**Design review: a minibinder against a PRD domain-containing protein**

The target is a PRD domain-containing protein from Lachnospiraceae, and the sequence shown may be only one domain of it: MKNLFRMRDFLTHLKFFAARVFDHMEYKDTMQEIYKVMVEQNENAFSGVKKIAEYIKKQYNYKLTIDEQLYLLIHIKRILDEQTK
The starting binder is a 91-residue minibinder: SKILAKLMNKYMALKAKLEAALAGDPNVAAIPDDPAMQLTDEEFAEIGENPEDEVIALNVGDSLDEIIAKLQRKIRRTQRRMLKAVRKESQ

Here is the predicted structure of the unmutated complex.
């Protein structure tokens, strides 16, 4: 009986850790899907993101994450859209 | 768009809270949502989302495990809304 309760607590903890790892991977996959769609539709904004990413990598040896690149892409797109109107 | 920018900012804020909670800090529940990142009712309707689909409130008395689970649900909902916003703009 008490070993069963300890096993259930352990399995609950593993379930939580597994869910945490799985969710982390799924967040990345979803953000990559969003990024891919945005890149395909916004080539001029993406050119700007690439230049910034290359500069940051060269100057600071830091590789922008997908989240950071998507953030830049969204905001550069807004700037470019405002300039065409 | 303004909608996608709001959602991206919200996603980044939620991710930061989740990382702090995963590091063992339960005080993230006391940090209020930034109202500047809130979509208006018209913005929700534009992307086909309903602001009242689910209320996910972080309560100060919540366990760390519950805070983590709630933050994960908020992040997934935000990502779903980002996908809808992106697809709407592609039309």
């Amino acid at each position: 009986m008490k070993n069963l309760f300890r096993m259930r607590d352990f399995l609950t903890h593993l379930k939580f850790f597994a869910a945490r790892v799985f969710d982390h991977m799924e967040y990345k996959d979803t953000m990559q899907e969003i990024y891919k769609v945005m890149v395909e539709q916004n080539e001029n904004a993406f050119s700007g993101v690439k230049k910034i990413a290359e500069y940051i990598k060269k100057q600071y040896n830091y590789k922008l994450t997908i989240d950071e690149q998507l953030y830049l892409l969204i905001h550069i797109k807004r700037i470019l859209d405002e300039q065409t109107k | 768009s303004k909608i996608l920018a709001k959602l991206m900012n919200k996603y980044m804020a939620l991710k930061a809270k989740l990382e702090a909670a995963l590091a063992g800090d339960p005080n993230v529940a006391a940090i209020p949502d930034d109202p500047a990142m809130q979509l208006t009712d018209e913005e929700f309707a534009e992307i086909g989302e309903n602001p009242e689909d689910e209320v996910i409130a972080l309560n100060v008395g919540d366990s760390l495990d519950e805070i983590i689970a709630k933050l994960q649900r908020k992040i997934r909902r935000t990502q779903r809304r980002m996908l809808k916003a992106v697809r709407k703009e592609s039309q």
Every structure below, and every judgment of better or worse binding, was computed from models; none of it has been tested at the bench.

1. The first round combined L4K, Q72G and L83I. For the L4K/Q72G/L83I variant, the interface with the target was predicted to be much worse. In the baseline, L4 on helix 1 sat against the target's M38 and I74, Q72 on helix 4 hydrogen-bonded to the target's D23, and L83, further along helix 4, lay on E33 and I34. The model could not place the variant reliably, so there were no new contacts to read. A charged lysine probably suits the greasy M38/I74 patch poorly, but the three swaps were not separated. The baseline stood.

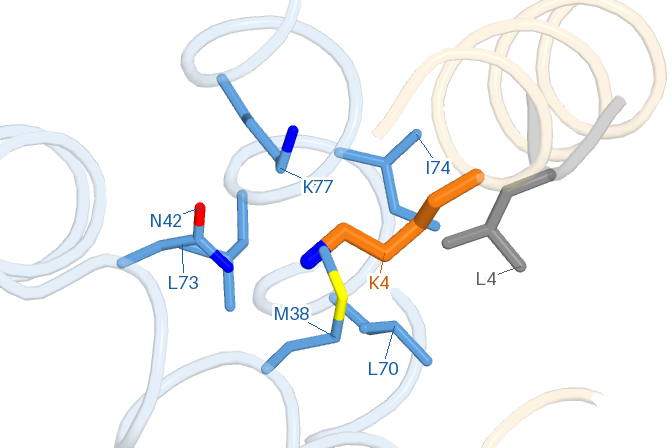
Close-up of L4K laid onto the earlier design's pose, with the old side chain gray, the new one orange and target residues including M38, L70 and I74 blue. Dashes in these pictures mark polar contacts in a single prediction; the discussion ignores those that don't recur across predictions.

2. Next came L4V/I67L/S90A, made on the starting design. If L4V/I67L/S90A went ahead, the models expected the baseline to be outperformed as a binder of the target. V4 kept its contact with the target's I74 but gave up M38. At the end of helix 4, A90 settled on Q41, which S90 had only grazed, and the unchanged V86 picked up I34. Residue 67, also on helix 4, had no steady target contact before or after. The small gains near Q41 and I34 may have outweighed the loss at M38, though the swaps were not tested singly. This variant became the baseline.

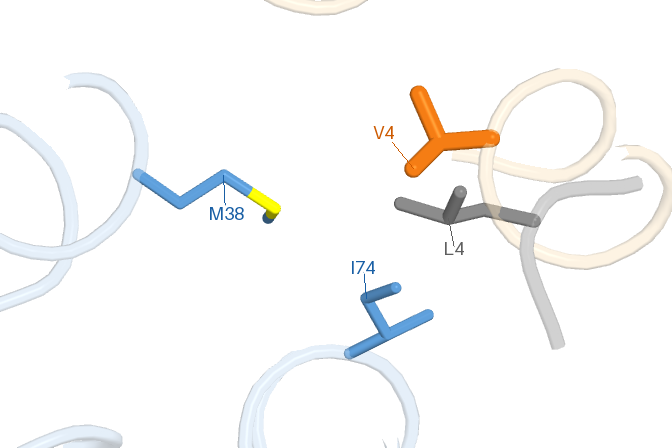
Close-up of L4V, with the target's M38 and I74.

3. This round tried Y11W/L22R/R76N. With Y11W/L22R/R76N in place, the binder was predicted to underperform the baseline. On helix 1, Y11 had hydrogen-bonded to the target's D67 and touched M31; W11 lost D67 and lay on M31, L70, Y71 and I74 instead. R22 found no steady partner. On helix 4, R76 had a salt bridge with E26, while N76 kept only packing there and on Y27, plus a hydrogen bond to the backbone of D23. The pose shifted, and V4, A5 and M8 each lost a contact. Losing the charge pairing with E26 may have contributed, but the blame cannot be divided. The baseline was kept.

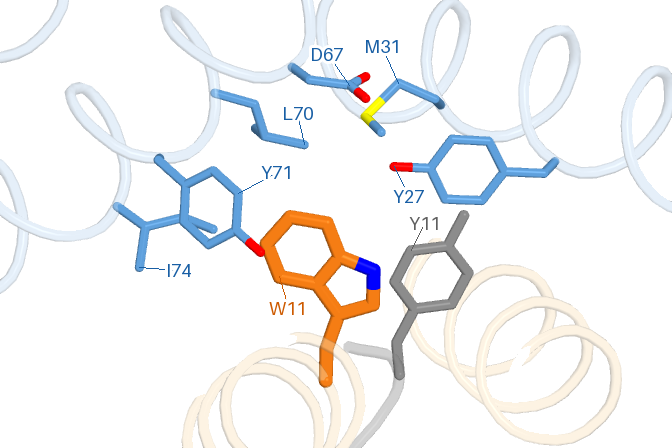
Close-up of Y11W, with target residues including M31, D67, Y71 and I74.

4. L22M was tested alone. Variant L22M behaved as a binder equivalent to the baseline, by prediction. L22, toward the end of helix 1, had only brushed the target's F16, A19 and R20; M22 rested more firmly on R20. Elsewhere, R76 gained a salt bridge with D23. Leucine and methionine are both nonpolar and similar in size, which probably explains the small effect. With no predicted gain, the baseline stayed as it was.

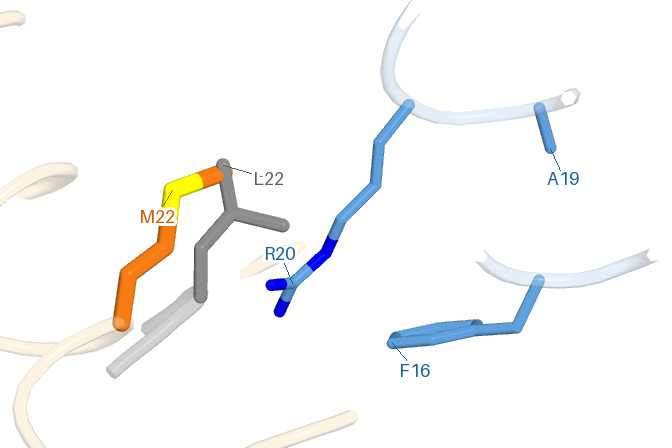
Close-up of L22M, with the target's F16, A19 and R20.

5. The swaps here were A23P/I68P/A90R. Modeling suggested that, upon A23P/I68P/A90R, the binder lost a great deal of affinity for the target. Neither A23 on helix 1 nor I68 on helix 4 had a steady target contact, while A90 lay on Q41. No trustworthy placement came back for the variant. Proline tends to break helices, and two of them within helices may have damaged the binder's own fold, although A90R could also have played a part. The baseline was unchanged.

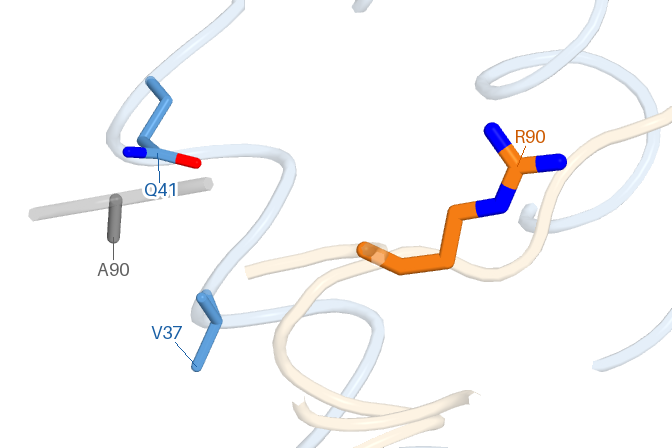
Close-up of A90R laid onto the earlier design's pose, with the target's V37 and Q41.

6. Y11F/Q79L/L83A followed. For the Y11F/Q79L/L83A variant, the interface with the target was predicted to be much worse. The binder took up a different pose. F11 moved from M31 and D67 to H13, F16 and Y27. On helix 4, Q79 had hydrogen-bonded to the backbone of the target's Y27 and packed on Y27, T30 and M31; L79 touched A18 and Y60 instead. A83 met F22 rather than E33 and I34. Phenylalanine and leucine cannot make the side-chain hydrogen bonds that Y11 and Q79 made, a likely part of the loss. The baseline held.

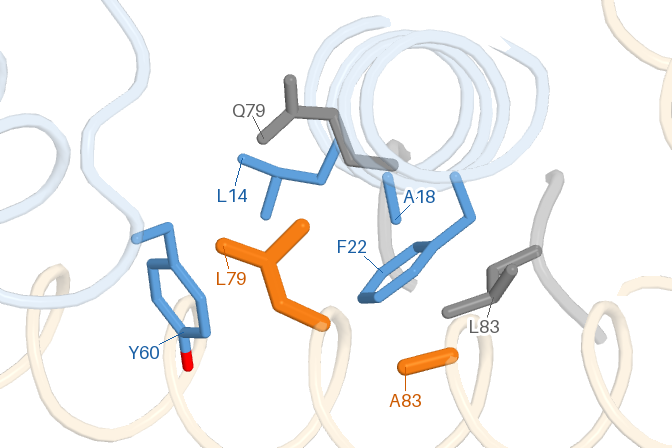
Close-up of Q79L and L83A, with the old binder laid onto the new pose and the target's L14, A18, F22 and Y60.

7. Y11P was a single swap. If Y11P went ahead, the models expected the baseline to remain by far the better binder of the target. Y11 lies within helix 1, where it touched the target's M31 and D67 and hydrogen-bonded to D67. The variant's placement was too uncertain to show what replaced those contacts. Proline lacks the backbone hydrogen that a helix normally uses, so the helix itself was probably disturbed. The baseline did not change.

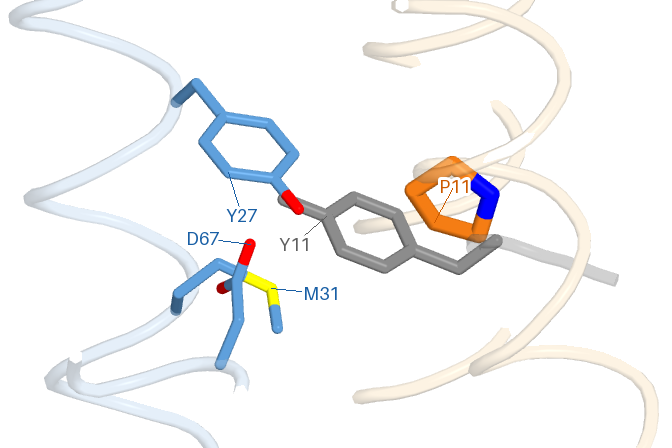
Close-up of Y11P, with the target's Y27, M31 and D67.

8. M8Y/I75M/L83I came next. With M8Y/I75M/L83I in place, the binder was predicted to underperform the baseline by a wide margin. M8, on helix 1, reached five target residues: M31, D67, L70, Y71 and I74. On helix 4, I75 lay on Y27, and L83 on E33 and I34. The variant had no dependable pose. Tyrosine is bulkier than methionine and may not fit so crowded a site, but the other two swaps could share the blame. The baseline stayed.

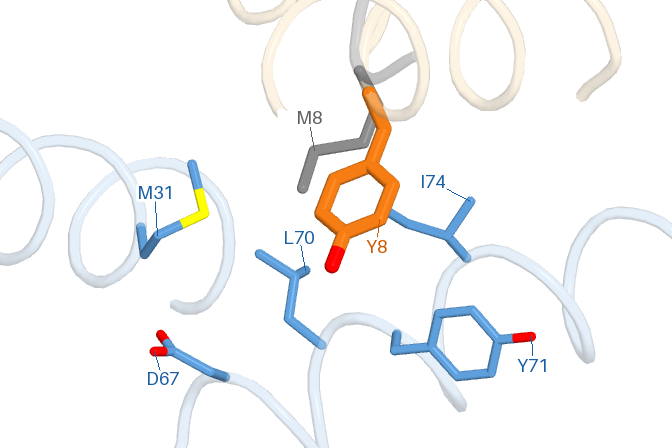
Close-up of M8Y, with the target's M31, D67, L70, Y71 and I74.

9. This round put V4I, N9S and V86W together. Variant V4I/N9S/V86W behaved as a badly compromised binder in the predictions. I4 still touched I74, and S9, like N9, only grazed the target. On helix 4, V86 had packed on I34, V37 and M38; W86 kept M38, added N42 and K77, and hydrogen-bonded to Q41. New contacts also appeared at Y11, K15 and E89. Yet M82 lost I34, L83 lost E33, and R87 lost its salt bridge with E33. Tryptophan's bulk may have pushed its neighbors off the target. The baseline was retained.

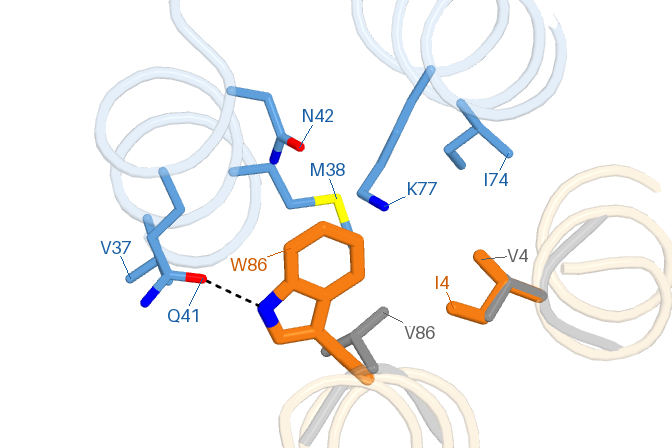
Close-up of V86W and V4I, with the old binder laid onto the new pose and target residues including V37, M38, Q41 and I74.

10. A23V was tried by itself. Modeling suggested that, upon A23V, the binder gained affinity for the target. Alanine at this helix 1 position had no steady target contact, whereas V23 packed on L14 and A18. K15 also reached F22, and L22 reached V21 and M25, while R76 gave up its salt bridge with E26. The larger nonpolar side chain probably filled space beside a nonpolar part of the target. This variant became the baseline.

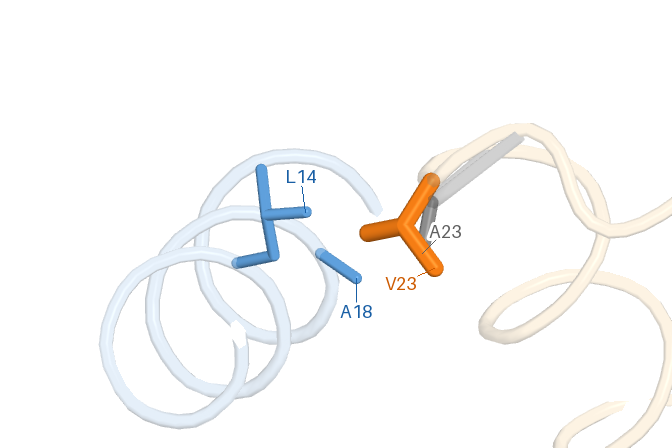
Close-up of A23V, with the old binder laid onto the new pose and the target's L14 and A18.

11. Y11A/F44L/V55P was the next combination. For the Y11A/F44L/V55P variant, the interface with the target was predicted to be much worse. Y11 still held M31 and D67 in the baseline; F44 on helix 3 and V55 in a loop had no steady target contact. No reliable pose was returned, so the contacts do not explain the result. A proline that the loop's shape cannot accommodate is one possibility. The baseline stood.

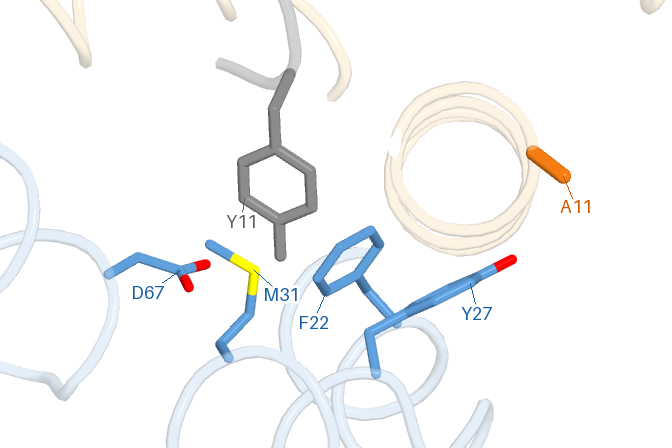
Close-up of Y11A laid onto the earlier design's pose, with the target's F22, Y27, M31 and D67.

12. R76F was a single swap on helix 4. If R76F went ahead, the models expected the baseline to remain by far the better binder of the target. R76 had hydrogen-bonded to the backbone of the target's M25 and packed on Y27; F76 had no steady target contact. On helix 1, K15 and L18 lost F22, and L22 lost V21. Phenylalanine has neither arginine's charge nor its hydrogen-bonding ability, which probably accounts for part of the drop. The baseline was kept.

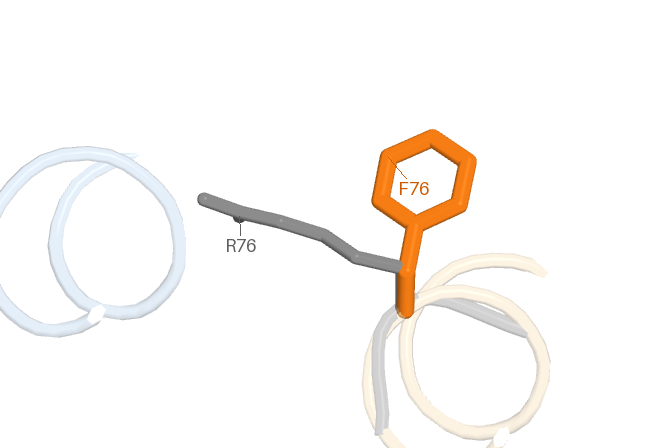
Close-up of R76F, with the old binder laid onto the new pose; no target residue lies close enough to be drawn.

13. Y11A/F44L/D65P was made on the same baseline. With Y11A/F44L/D65P in place, the binder was predicted to outperform the baseline. A11 gave up the tyrosine's contacts with M31 and D67 and merely grazed Y27 and M31. Meanwhile M12 gained Y71, K15 gained Y27, and L22 exchanged M25 for A18. Neither residue 44 nor residue 65, on helix 4, had a steady target contact before or after. The variant of round 11 shared Y11A and F44L, so the contrast lies between V55P and D65P. The smaller alanine may have let its neighbors come closer, but its own share is unknown. This variant became the baseline.

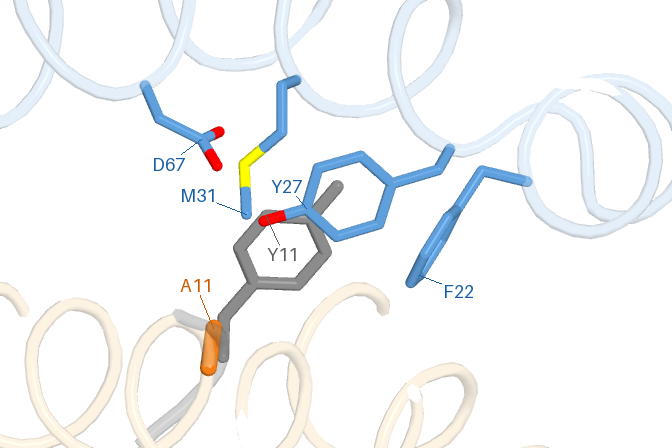
Close-up of Y11A, with the target's F22, Y27, M31 and D67.

14. Here the swaps were M8Y/V86F/E89W. Variant M8Y/V86F/E89W behaved as a badly compromised binder in the predictions. M8 had its five contacts around M31 and I74, V86 packed on I34, V37 and M38, and E89, near the end of helix 4, grazed K77. The model gave no placement worth reading. Three larger aromatic side chains may simply have been too much bulk for this surface, with no way to tell which mattered most. The baseline was unchanged.

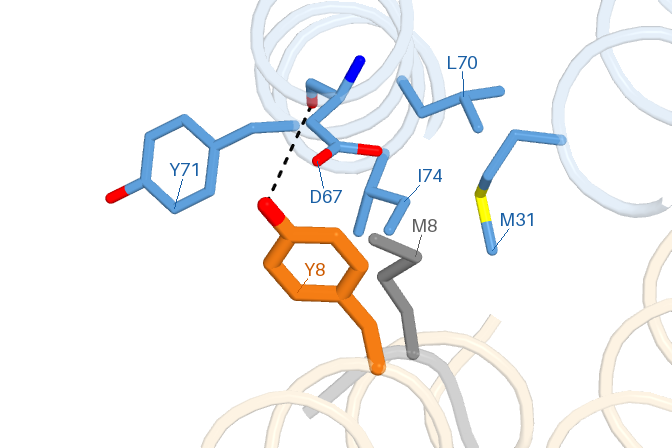
Close-up of M8Y, with the target's M31, D67, L70, Y71 and I74.

15. I75E was tested alone on helix 4. Modeling suggested that, upon I75E, the binder lost a great deal of affinity for the target. I75 had packed on the target's M25 and Y27, and the variant could not be placed with confidence. A negative charge is probably costly where a nonpolar side chain had rested on largely nonpolar neighbors. The baseline held.

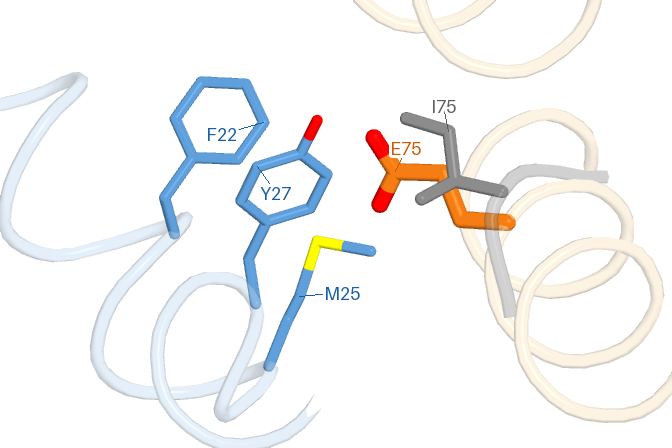
Close-up of I75E laid onto the earlier design's pose, with the target's F22, M25 and Y27.

16. Q72A was another single swap on helix 4. For the Q72A variant, the interface with the target was predicted to be worse. Q72 packed on M25 in this baseline, and so did A72, so the listed contacts do not explain the result. Alanine's loss of size and polarity may matter in ways they miss. The baseline stayed.

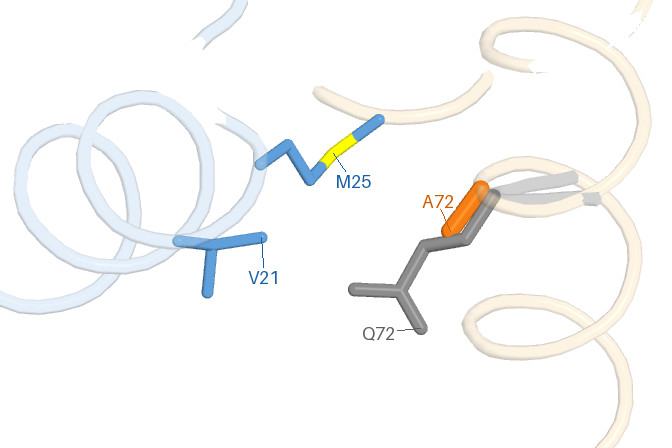
Close-up of Q72A, with the target's V21 and M25.

17. Q79R came last. If Q79R went ahead, the models expected the baseline to remain by far the better binder of the target. Q79, midway along helix 4, hydrogen-bonded to the backbone of Y27 and packed on Y27, T30 and M31. The variant had no reliable pose. Arginine is longer and charged, and probably does not fit where the neutral glutamine did. The baseline from round 13 therefore remained in place.

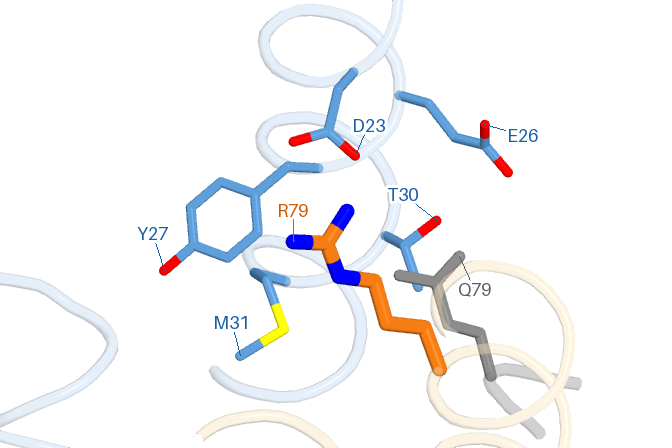
Close-up of Q79R, with target residues including D23, Y27, T30 and M31.

The best design overall is the round 13 variant, which carries L4V, Y11A, A23V, F44L, D65P, I67L and S90A and is predicted to bind far better than the start: SKIVAKLMNKAMALKAKLEAALVGDPNVAAIPDDPAMQLTDEELAEIGENPEDEVIALNVGDSLPELIAKLQRKIRRTQRRMLKAVRKEAQ

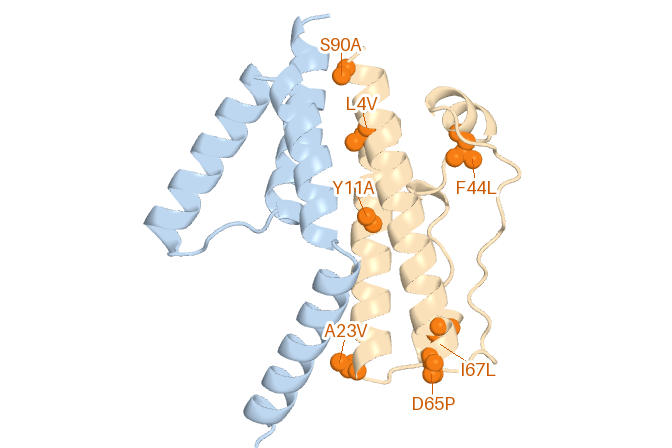
The whole final complex, with the target pale blue, the binder pale orange and the side chains that differ from the start shown as orange spheres.

**What this target wants from a binder**

The predictions favor two helices presenting mostly nonpolar side chains, with a few polar ones at set places. On helix 1, V4, M8, L18, L22 and V23 carry much of the contact. Position 23 gives the clearest gain: valine alone improved on alanine. Position 22 accepted leucine or methionine equally, while arginine there appeared only in a losing combination. M8 touches five target residues, and both combinations replacing it with tyrosine fared far worse, though never in isolation. Position 11 tolerated alanine in a winning combination, but proline alone was severely damaging.

On helix 4, the predictions favor keeping I75 nonpolar, Q79 as a neutral hydrogen-bonding residue, and R76 as arginine; I75E, Q79R and R76F were each far worse alone. Q72 also appears worth keeping, for reasons the contacts leave open. L83 and V86 lie on the I34 side of the target, and every combination that changed either one lost heavily, so conservative choices look safer there. A small alanine at 90 sat well on Q41 in a winning group.

K15 and R87 form salt bridges with the target's D67 and E33 in the final model. They were never changed, so their importance is inferred from contacts alone. The main things to avoid are charge in the nonpolar contacts, extra bulk at crowded positions, and proline within the helices. D65P, part of a winning combination, is a reminder that proline's effect depends on where it sits.